Designing a minibinder against bacterial glutathione peroxidase

The target was a bacterial glutathione peroxidase: MRRRLFLSLATALPALGLTRARAEDVPHFTFPSVDGGSYDTAQWRGSPVLVVNTASMCGFAGQLADMQALHDAYAPRGLVVLAVPSDDFNQELASGAEAKEYCELQYGLTLPMTDILHVAKGDVHPFYAWARAQTGFVPQWNFNKVLLDPQGRIAGTWGSFVKPGGRQIMGAASPYLT

The starting minibinder was: QDREDVREFFEELADTYGGEFAPFVREGERVLRDPSDEEVVEKGLRVQKAFDRAYFKRERERR

A model of the two together, with the target as the first chain:
């Protein structure tokens, strides 16, 4: 319980510090785009964001078509779908450029796609390190999902078998669609 | 609901890959046979990983 009298110089800072800490602790992350440049999750505040770690040479790779269908249908309603290709499970192509070309040819993919990143092991990208710290979530295989709410908080996580456009994920995302 | 997601995957596997990969579809069906099995996702994923190993071995040999 706080006391009103502990607020001197450092003490007036508890209220200001708490306000600044909460505002500055709202996480946002930068992802390298496979096309050059970057994505910043701060640009997507106000929108739900579905983040999916992917691989081109995986039996779940048909979910790329499902992700694209979500993008086509729900981007006008604010849904962002982000593909994060990773070779952490030894099923990605040698480069982001190759993975992009394959996904475009095979699935017509036009949704946002990062360069190849670590998501579960090695030099894990800060977003996935943060998701682990917040919830214990670590991708257990390709096509694990993280939903961010419009404020960038984790609203849900799902494993490989849960389809991007299925009832579970769309049930979690629908409150945030416009 | 995990069980339904696993079943849907193996049904799609059967539709897409059919006879050549029928053993993996049958193994998926065995994973689903016990409705009280709390490890259905873990077991289903092991079958899926075995499918991926077999599928990409074949694709590598075709190169």
């Amino acid at each position: 319980m706080r006391r009103r009298l502990f607020l001197s110089l450092a003490t007036a800072l508890p209220a200001l510090g708490l306000t600044r800490a909460r505002a500055e602790d709202v996480p946002h992350f930068t992802f390298p785009s496979v096309d050059g440049g970057s994505y910043d999750t701060a640009q997507w505040r106000g929108s739900p964001v579905l983040v999916v770690n992917t691989a081109s040479m995986c039996g779940f790779a048909g979910q790329l078509a499902d992700m694209q269908a979500l993008h086509d249908a729900y981007a006008p309603r604010g849904l962002v779908v982000l593909a994060v290709p990773s070779d952490d499970f030894n099923q990605e192509l040698a480069s982001g450029a190759e993975a992009k070309e394959y996904c475009e040819l095979q699935y017509g993919l036009t949704l946002p796609m990062t360069d190849i990143l670590h998501v579960a092991k090695g030099d894990v990208h800060p977003f996935y390190a943060w998701a682990r710290a917040q919830t214990g979530f670590v991708p257990q295989w390709n096509f694990n999902k993280v939903l961010l709410d419009p404020q960038g908080r984790i609203a849900g996580t799902w494993g490989s078998f849960v389809k991007p456009g299925g009832r579970q994920i769309m049930g979690a995302a629908s409150p945030y669609l416009t | 609901q995990d069980r339904e997601d696993v079943r849907e995957f193996f049904e799609e596997l059967a539709d897409t890959y059919g006879g050549e990969f029928a053993p993996f579809v049958r193994e998926g069906e065995r994973v689903l046979r016990d409705p009280s099995d709390e490890e259905v996702v873990e077991k289903g994923l092991r079958v899926q990983k075995a499918f991926d190993r077999a599928y990409f071995k074949r694709e590598r040999e075709r190169r």

All structures and binding changes described here are computational predictions, and none was observed in an experiment.

The first trial combined D5L and K49F, and the variant was predicted to bind much more weakly than the starting design, which remained the incumbent. D5, in the binder's first helix, had rested on the target's F161 and hydrogen-bonded to Q168. Leucine touched F161 and V162, but its side chain cannot form that bond. In the third helix, F49 lay against the target's W141, as the lysine had.

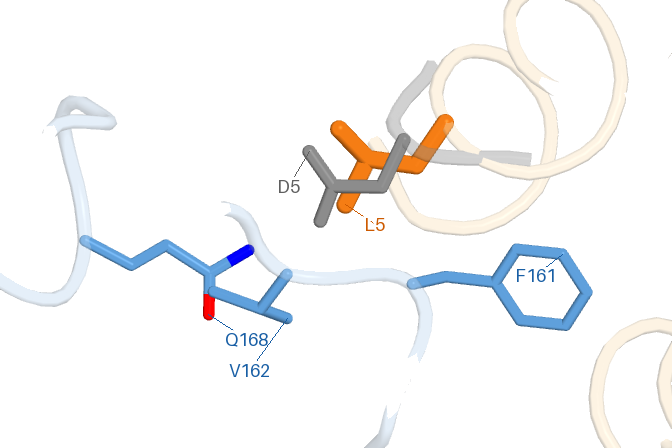
D5L near the target's F161, V162 and Q168, with the old side chain in gray, the new one in orange and target residues in blue. Each close-up shows one of several predicted models, with close polar atoms joined by dashes; the text follows the consensus of the predictions, so the two can differ.

Trial 2 made F9Y, F51A and D52A, and predicted binding was far weaker. The variant could not be placed reliably on the target. F9 had sat against the target's F60 and F161, while F51 only grazed G59. D52 had hydrogen-bonded to the target's Q91 and G59 backbone, which an alanine side chain cannot do.

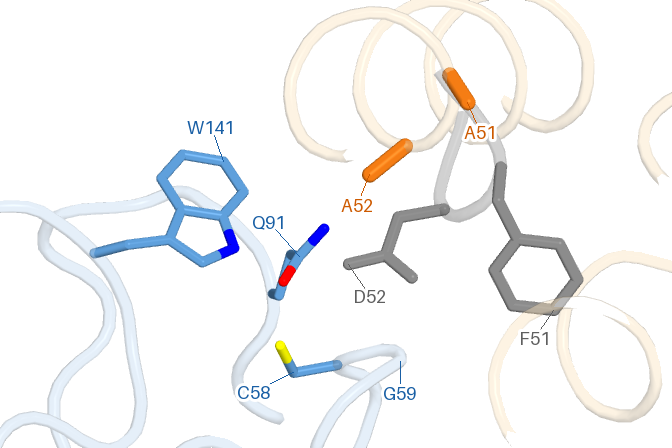
D52A and F51A beside the target's C58, G59, Q91 and W141.

With V6A and E12Q, trial 3 was predicted to bind much more weakly. The smaller A6 still reached the target's F161, but neutral Q12 gave up the salt bridge to K163, and nearby hydrogen bonds rearranged. Losing either nonpolar bulk or the charge pair could have been costly.

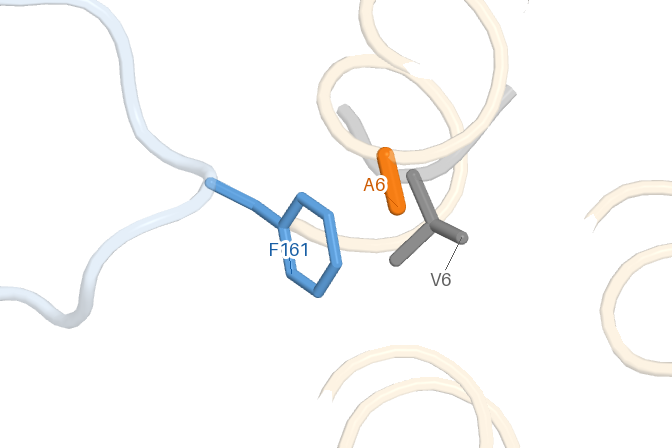
V6A next to the target's F161.

Trial 4 brought together D5N, E12S and D52W, for a large drop in predicted binding. No dependable pose emerged. Serine lacks the charge to pair with the target's K163, and tryptophan put a bulky ring where a small acid had bonded to the target's backbone.

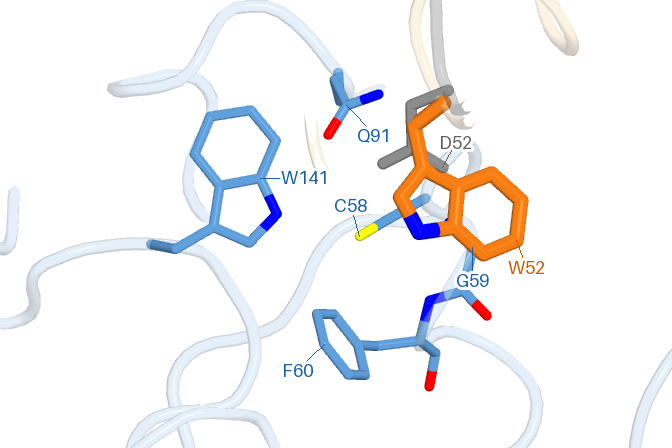
D52W laid onto the earlier design's pose, with the target's C58, G59, F60, Q91 and W141.

V41A and F56W, in trial 5, gave a design predicted to bind far more weakly. Binder position 41 only brushed the target's F161 either way. F56, late in the third helix, had covered the target's M57 and C58, whereas tryptophan met M57 and Q91 and hydrogen-bonded to the N90 backbone. The binder shifted and its L45 left the target's F60, so the larger ring may have fitted poorly.

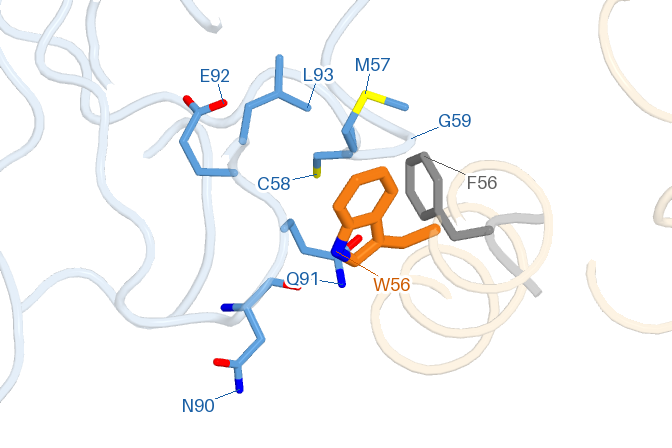
F56W among the target's M57, C58, G59, N90 and Q91.

Trial 6 paired G44K with F56D, and the computed binding was again much weaker. There was no trustworthy pose to inspect. A long lysine near the target's F161 might have crowded the interface, and aspartate is a poor chemical match for its M57 and C58.

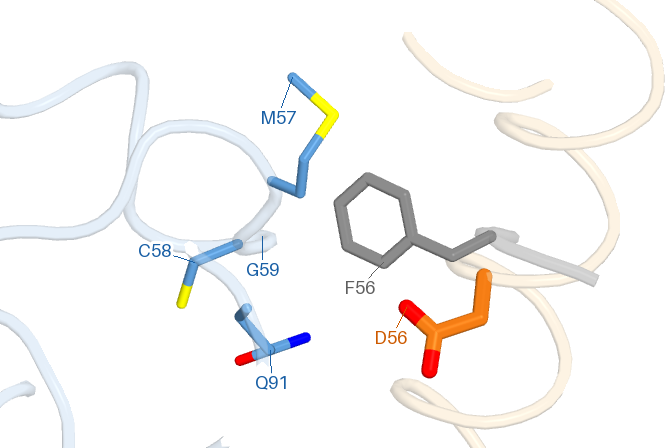
F56D laid onto the earlier design's pose, near the target's M57, C58, G59 and Q91.

In trial 7, Q1L and E12R were predicted to make the design bind more weakly. The binder's first residue had little contact with the target in either form. R12 found a new salt bridge with the target's D66, but it also brought positive charge close to K163, the glutamate's former partner. That repulsion may have offset the new pairing.

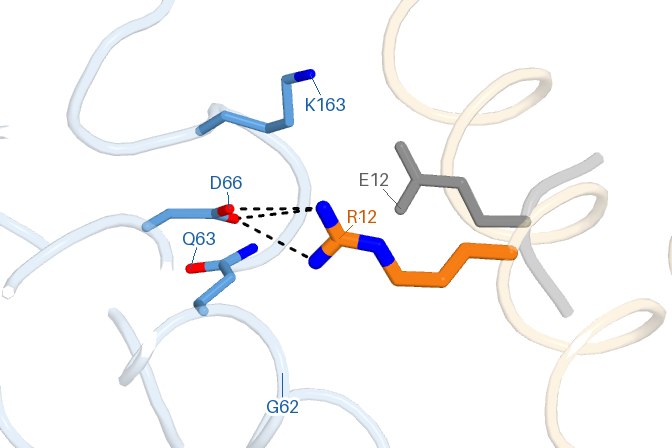
E12R with the target's G62, Q63, D66 and K163.

Trial 8, carrying V6F and F56K, was also predicted to bind more weakly. F6 stayed on the target's F161, while K56 left M57 and C58 for N90 and Q91, bonding to the N90 backbone. The binder moved, and its L45 lost the target's F60, W141 and F161, probably a poor trade for a polar contact.

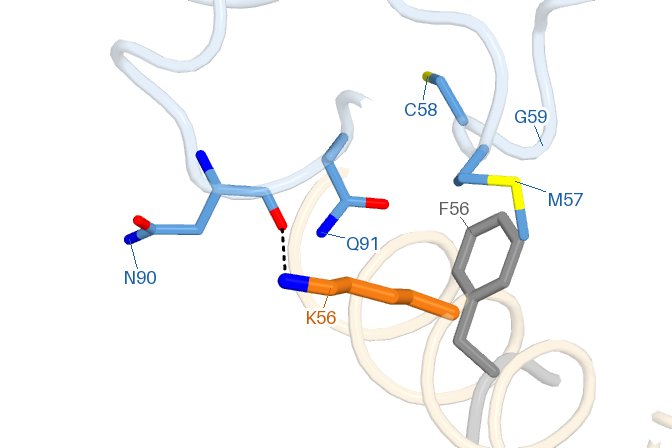
F56K near the target's M57, C58, N90 and Q91.

Much weaker binding was predicted for K49M and F56E in trial 9. M49 kept the contact with the target's W141, and E56 lay against M57 and Q91, placing a charge beside a nonpolar methionine. The binder's L45 again came away from the target's F60 and F161.

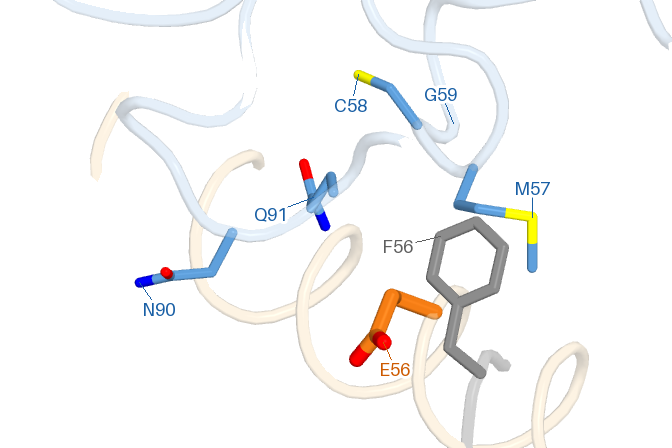
F56E near the target's M57, C58, N90 and Q91.

Trial 10 introduced Y55L and F56I, and the design was predicted to bind more tightly. Y55 had made no lasting contact, but leucine settled on the target's C58, while I56 met M57 and Q91. The two aliphatic side chains seemed to share the patch that F56 had covered. The binder's D52 also exchanged its hydrogen bond to the target's Q91 for one to W141. Both changes were carried forward in the new incumbent.

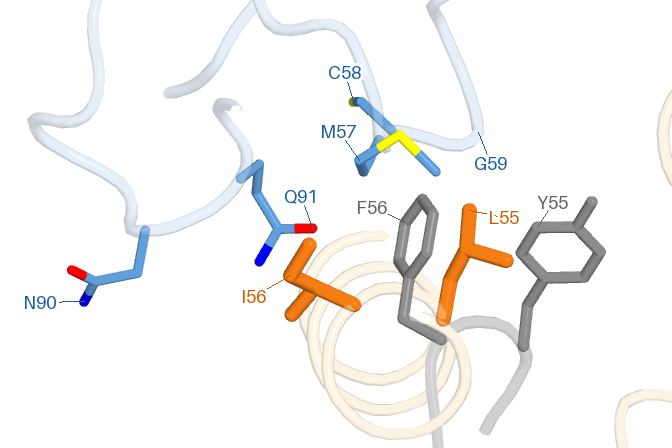
F56I and Y55L with the target's M57, C58, G59 and Q91.

F9M, D52N and R53L followed in trial 11, which was predicted to bind far more weakly than this incumbent. Its position on the target was uncertain. Methionine removed a ring from beside the target's F60 and F161, and R53 had been only a marginal contact. Asparagine kept D52's size but not its charge, which may matter for accepting hydrogen bonds from the target's G59 and W141.

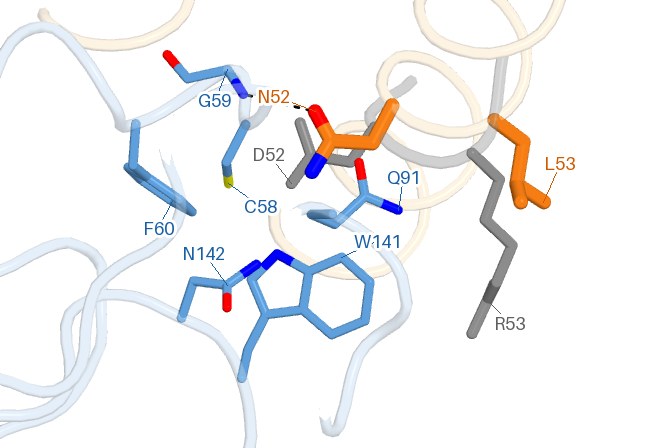
D52N and R53L near the target's C58, G59, Q91 and W141.

Trial 12 made R53G, L55A and E59Q, and modelled binding became much weaker. A55 no longer reached the target's C58, and the binder's Q59 and I56 both lost M57. Uncovering that patch is a plausible cause, though glycine may also have loosened the helix.

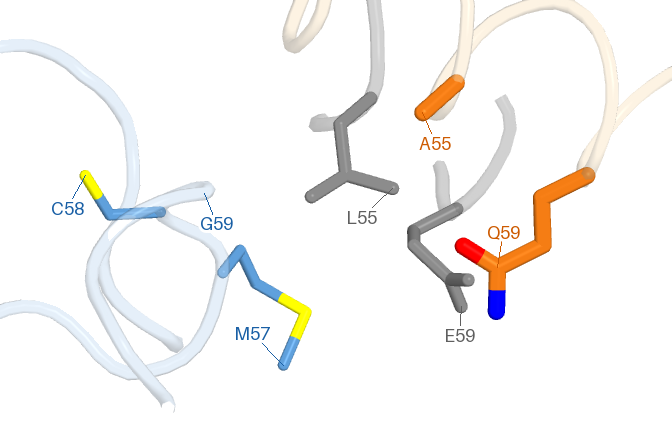
L55A and E59Q beside the target's M57, C58 and G59.

For trial 13, with D5N, R33E and E59Y, the prediction was tighter binding. N5 preserved both the contact with the target's F161 and the hydrogen bond to Q168. Position 33, in the binder's second helix, stayed clear of the target. Y59 kept M57 and extended to the target's L93, making added nonpolar contact a likely, though unisolated, explanation. All three changes entered the incumbent.

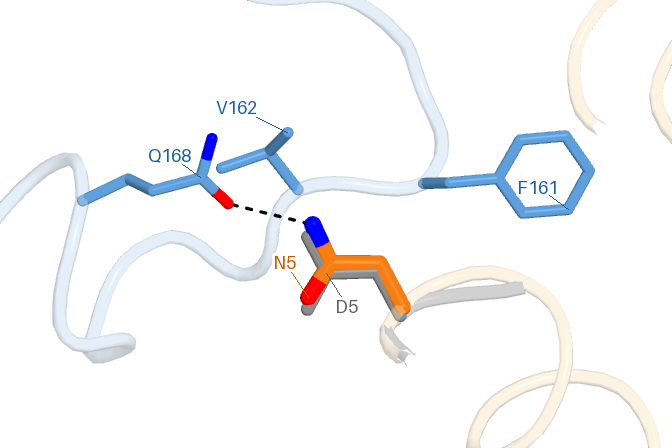
D5N with the target's F161, V162 and Q168.

Trial 14 tested F9H and F24Q and was predicted to bind about as tightly as the incumbent. Histidine lost the target's G59 but still lay on F60 and F161, suggesting that a smaller, more polar ring could serve here. Binder position 24 had no regular contact before or after. Neither change was kept.

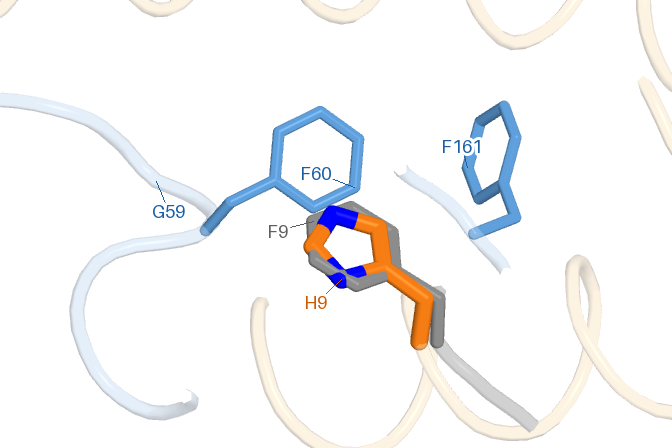
F9H against the target's G59, F60 and F161.

T16K and I56A, in trial 15, left predicted binding essentially unchanged. Binder position 16 stayed off the target, and A56 only skimmed the target's M57, N90 and Q91. New hydrogen bonds from the binder's D52 backbone to Q91 and from its R60 to the N90 backbone may have compensated. With L55 and Y59 in place, bulk at position 56 appeared dispensable. The incumbent stayed as it was.

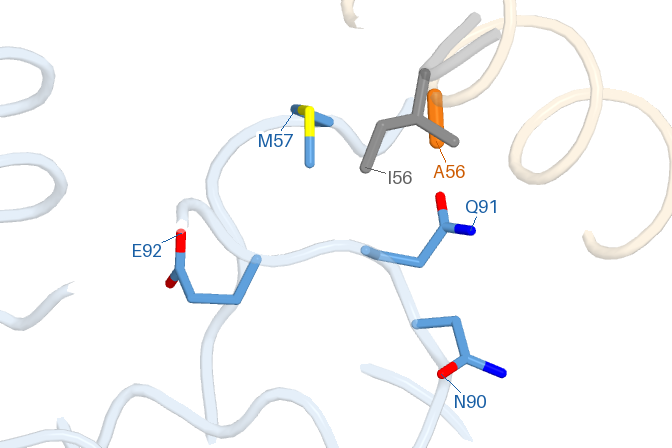
I56A near the target's M57, N90, Q91 and E92.

Trial 16 combined F9Y, Q48K and L55R and was predicted to bind much more weakly. Y9 kept the target's F60 and F161. Q48, midway along the third helix, had touched F60, and lysine also reached W141, S160 and F161, bringing charge into a largely aromatic area. R55 traded contact with the target's C58 for a hydrogen bond to the M57 backbone, and the binder's Y59 lost L93. Charges on these nonpolar surfaces may explain the decline.

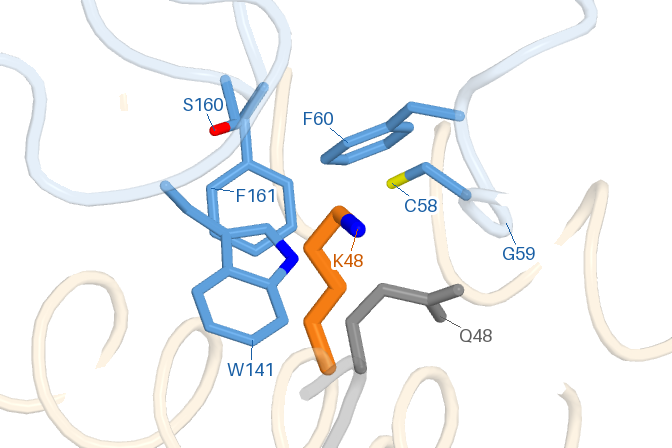
Q48K among the target's F60, W141, S160 and F161.

In trial 17, F9H and Q48A produced a design predicted to bind more tightly. H9 again lay on the target's F60 and F161, and little A48 touched both. The binder's L45 gained contact with F161 and its R53 with W141, although its R63 lost a salt bridge to the target's E98. Since F9H had brought no gain alongside F24Q, the alanine was the likelier contributor, perhaps by letting the helix sit closer. Both changes were kept.

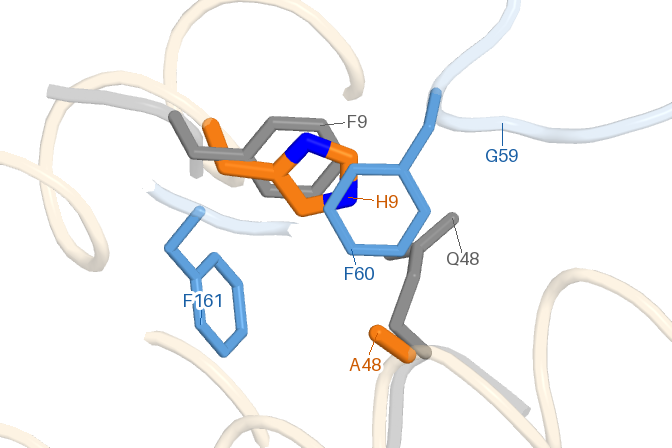
F9H and Q48A with the target's G59, F60 and F161.

That design was the best overall, with a confidently modelled interface, and was predicted to bind far more tightly than the start. It carried D5N, F9H, R33E, Q48A, Y55L, F56I and E59Y in this sequence: QDRENVREHFEELADTYGGEFAPFVREGERVLEDPSDEEVVEKGLRVAKAFDRALIKRYRERR

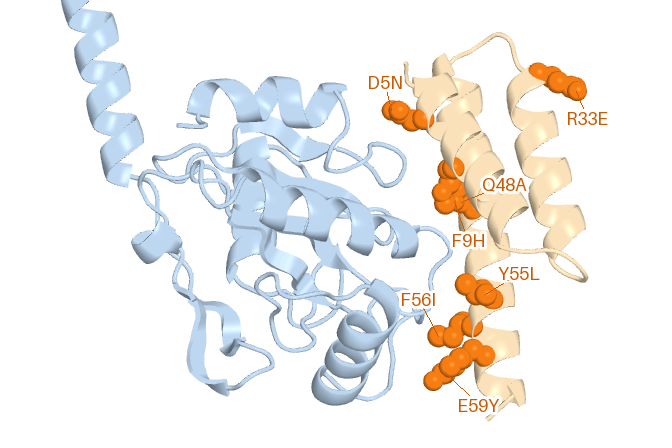
The final complex, with the target in pale blue, the binder in pale orange and side chains that differ from the start as orange spheres.

The predictions favor a binder that covers two patches on this target, though each preference is inferred from changes made in groups. Around the target's F60, W141 and F161, they favor phenylalanine or histidine at binder position 9, nonpolar V6, F10 and L45, and a small residue at 48. Over the target's M57, C58 and L93, they favor leucine at binder position 55, isoleucine or alanine at 56, and tyrosine at 59.

The favored polar contacts are aspartate at 52 for the target's G59 backbone and W141, glutamate at 12 for its K163, and asparagine or aspartate at 5 for its Q168. Every variant that replaced D52 or E12 was predicted to bind more weakly. The predictions also argue against tyrosine or methionine at 9, positive charge at 48 or 55, alanine at 55, and tryptophan or a charged residue at 56.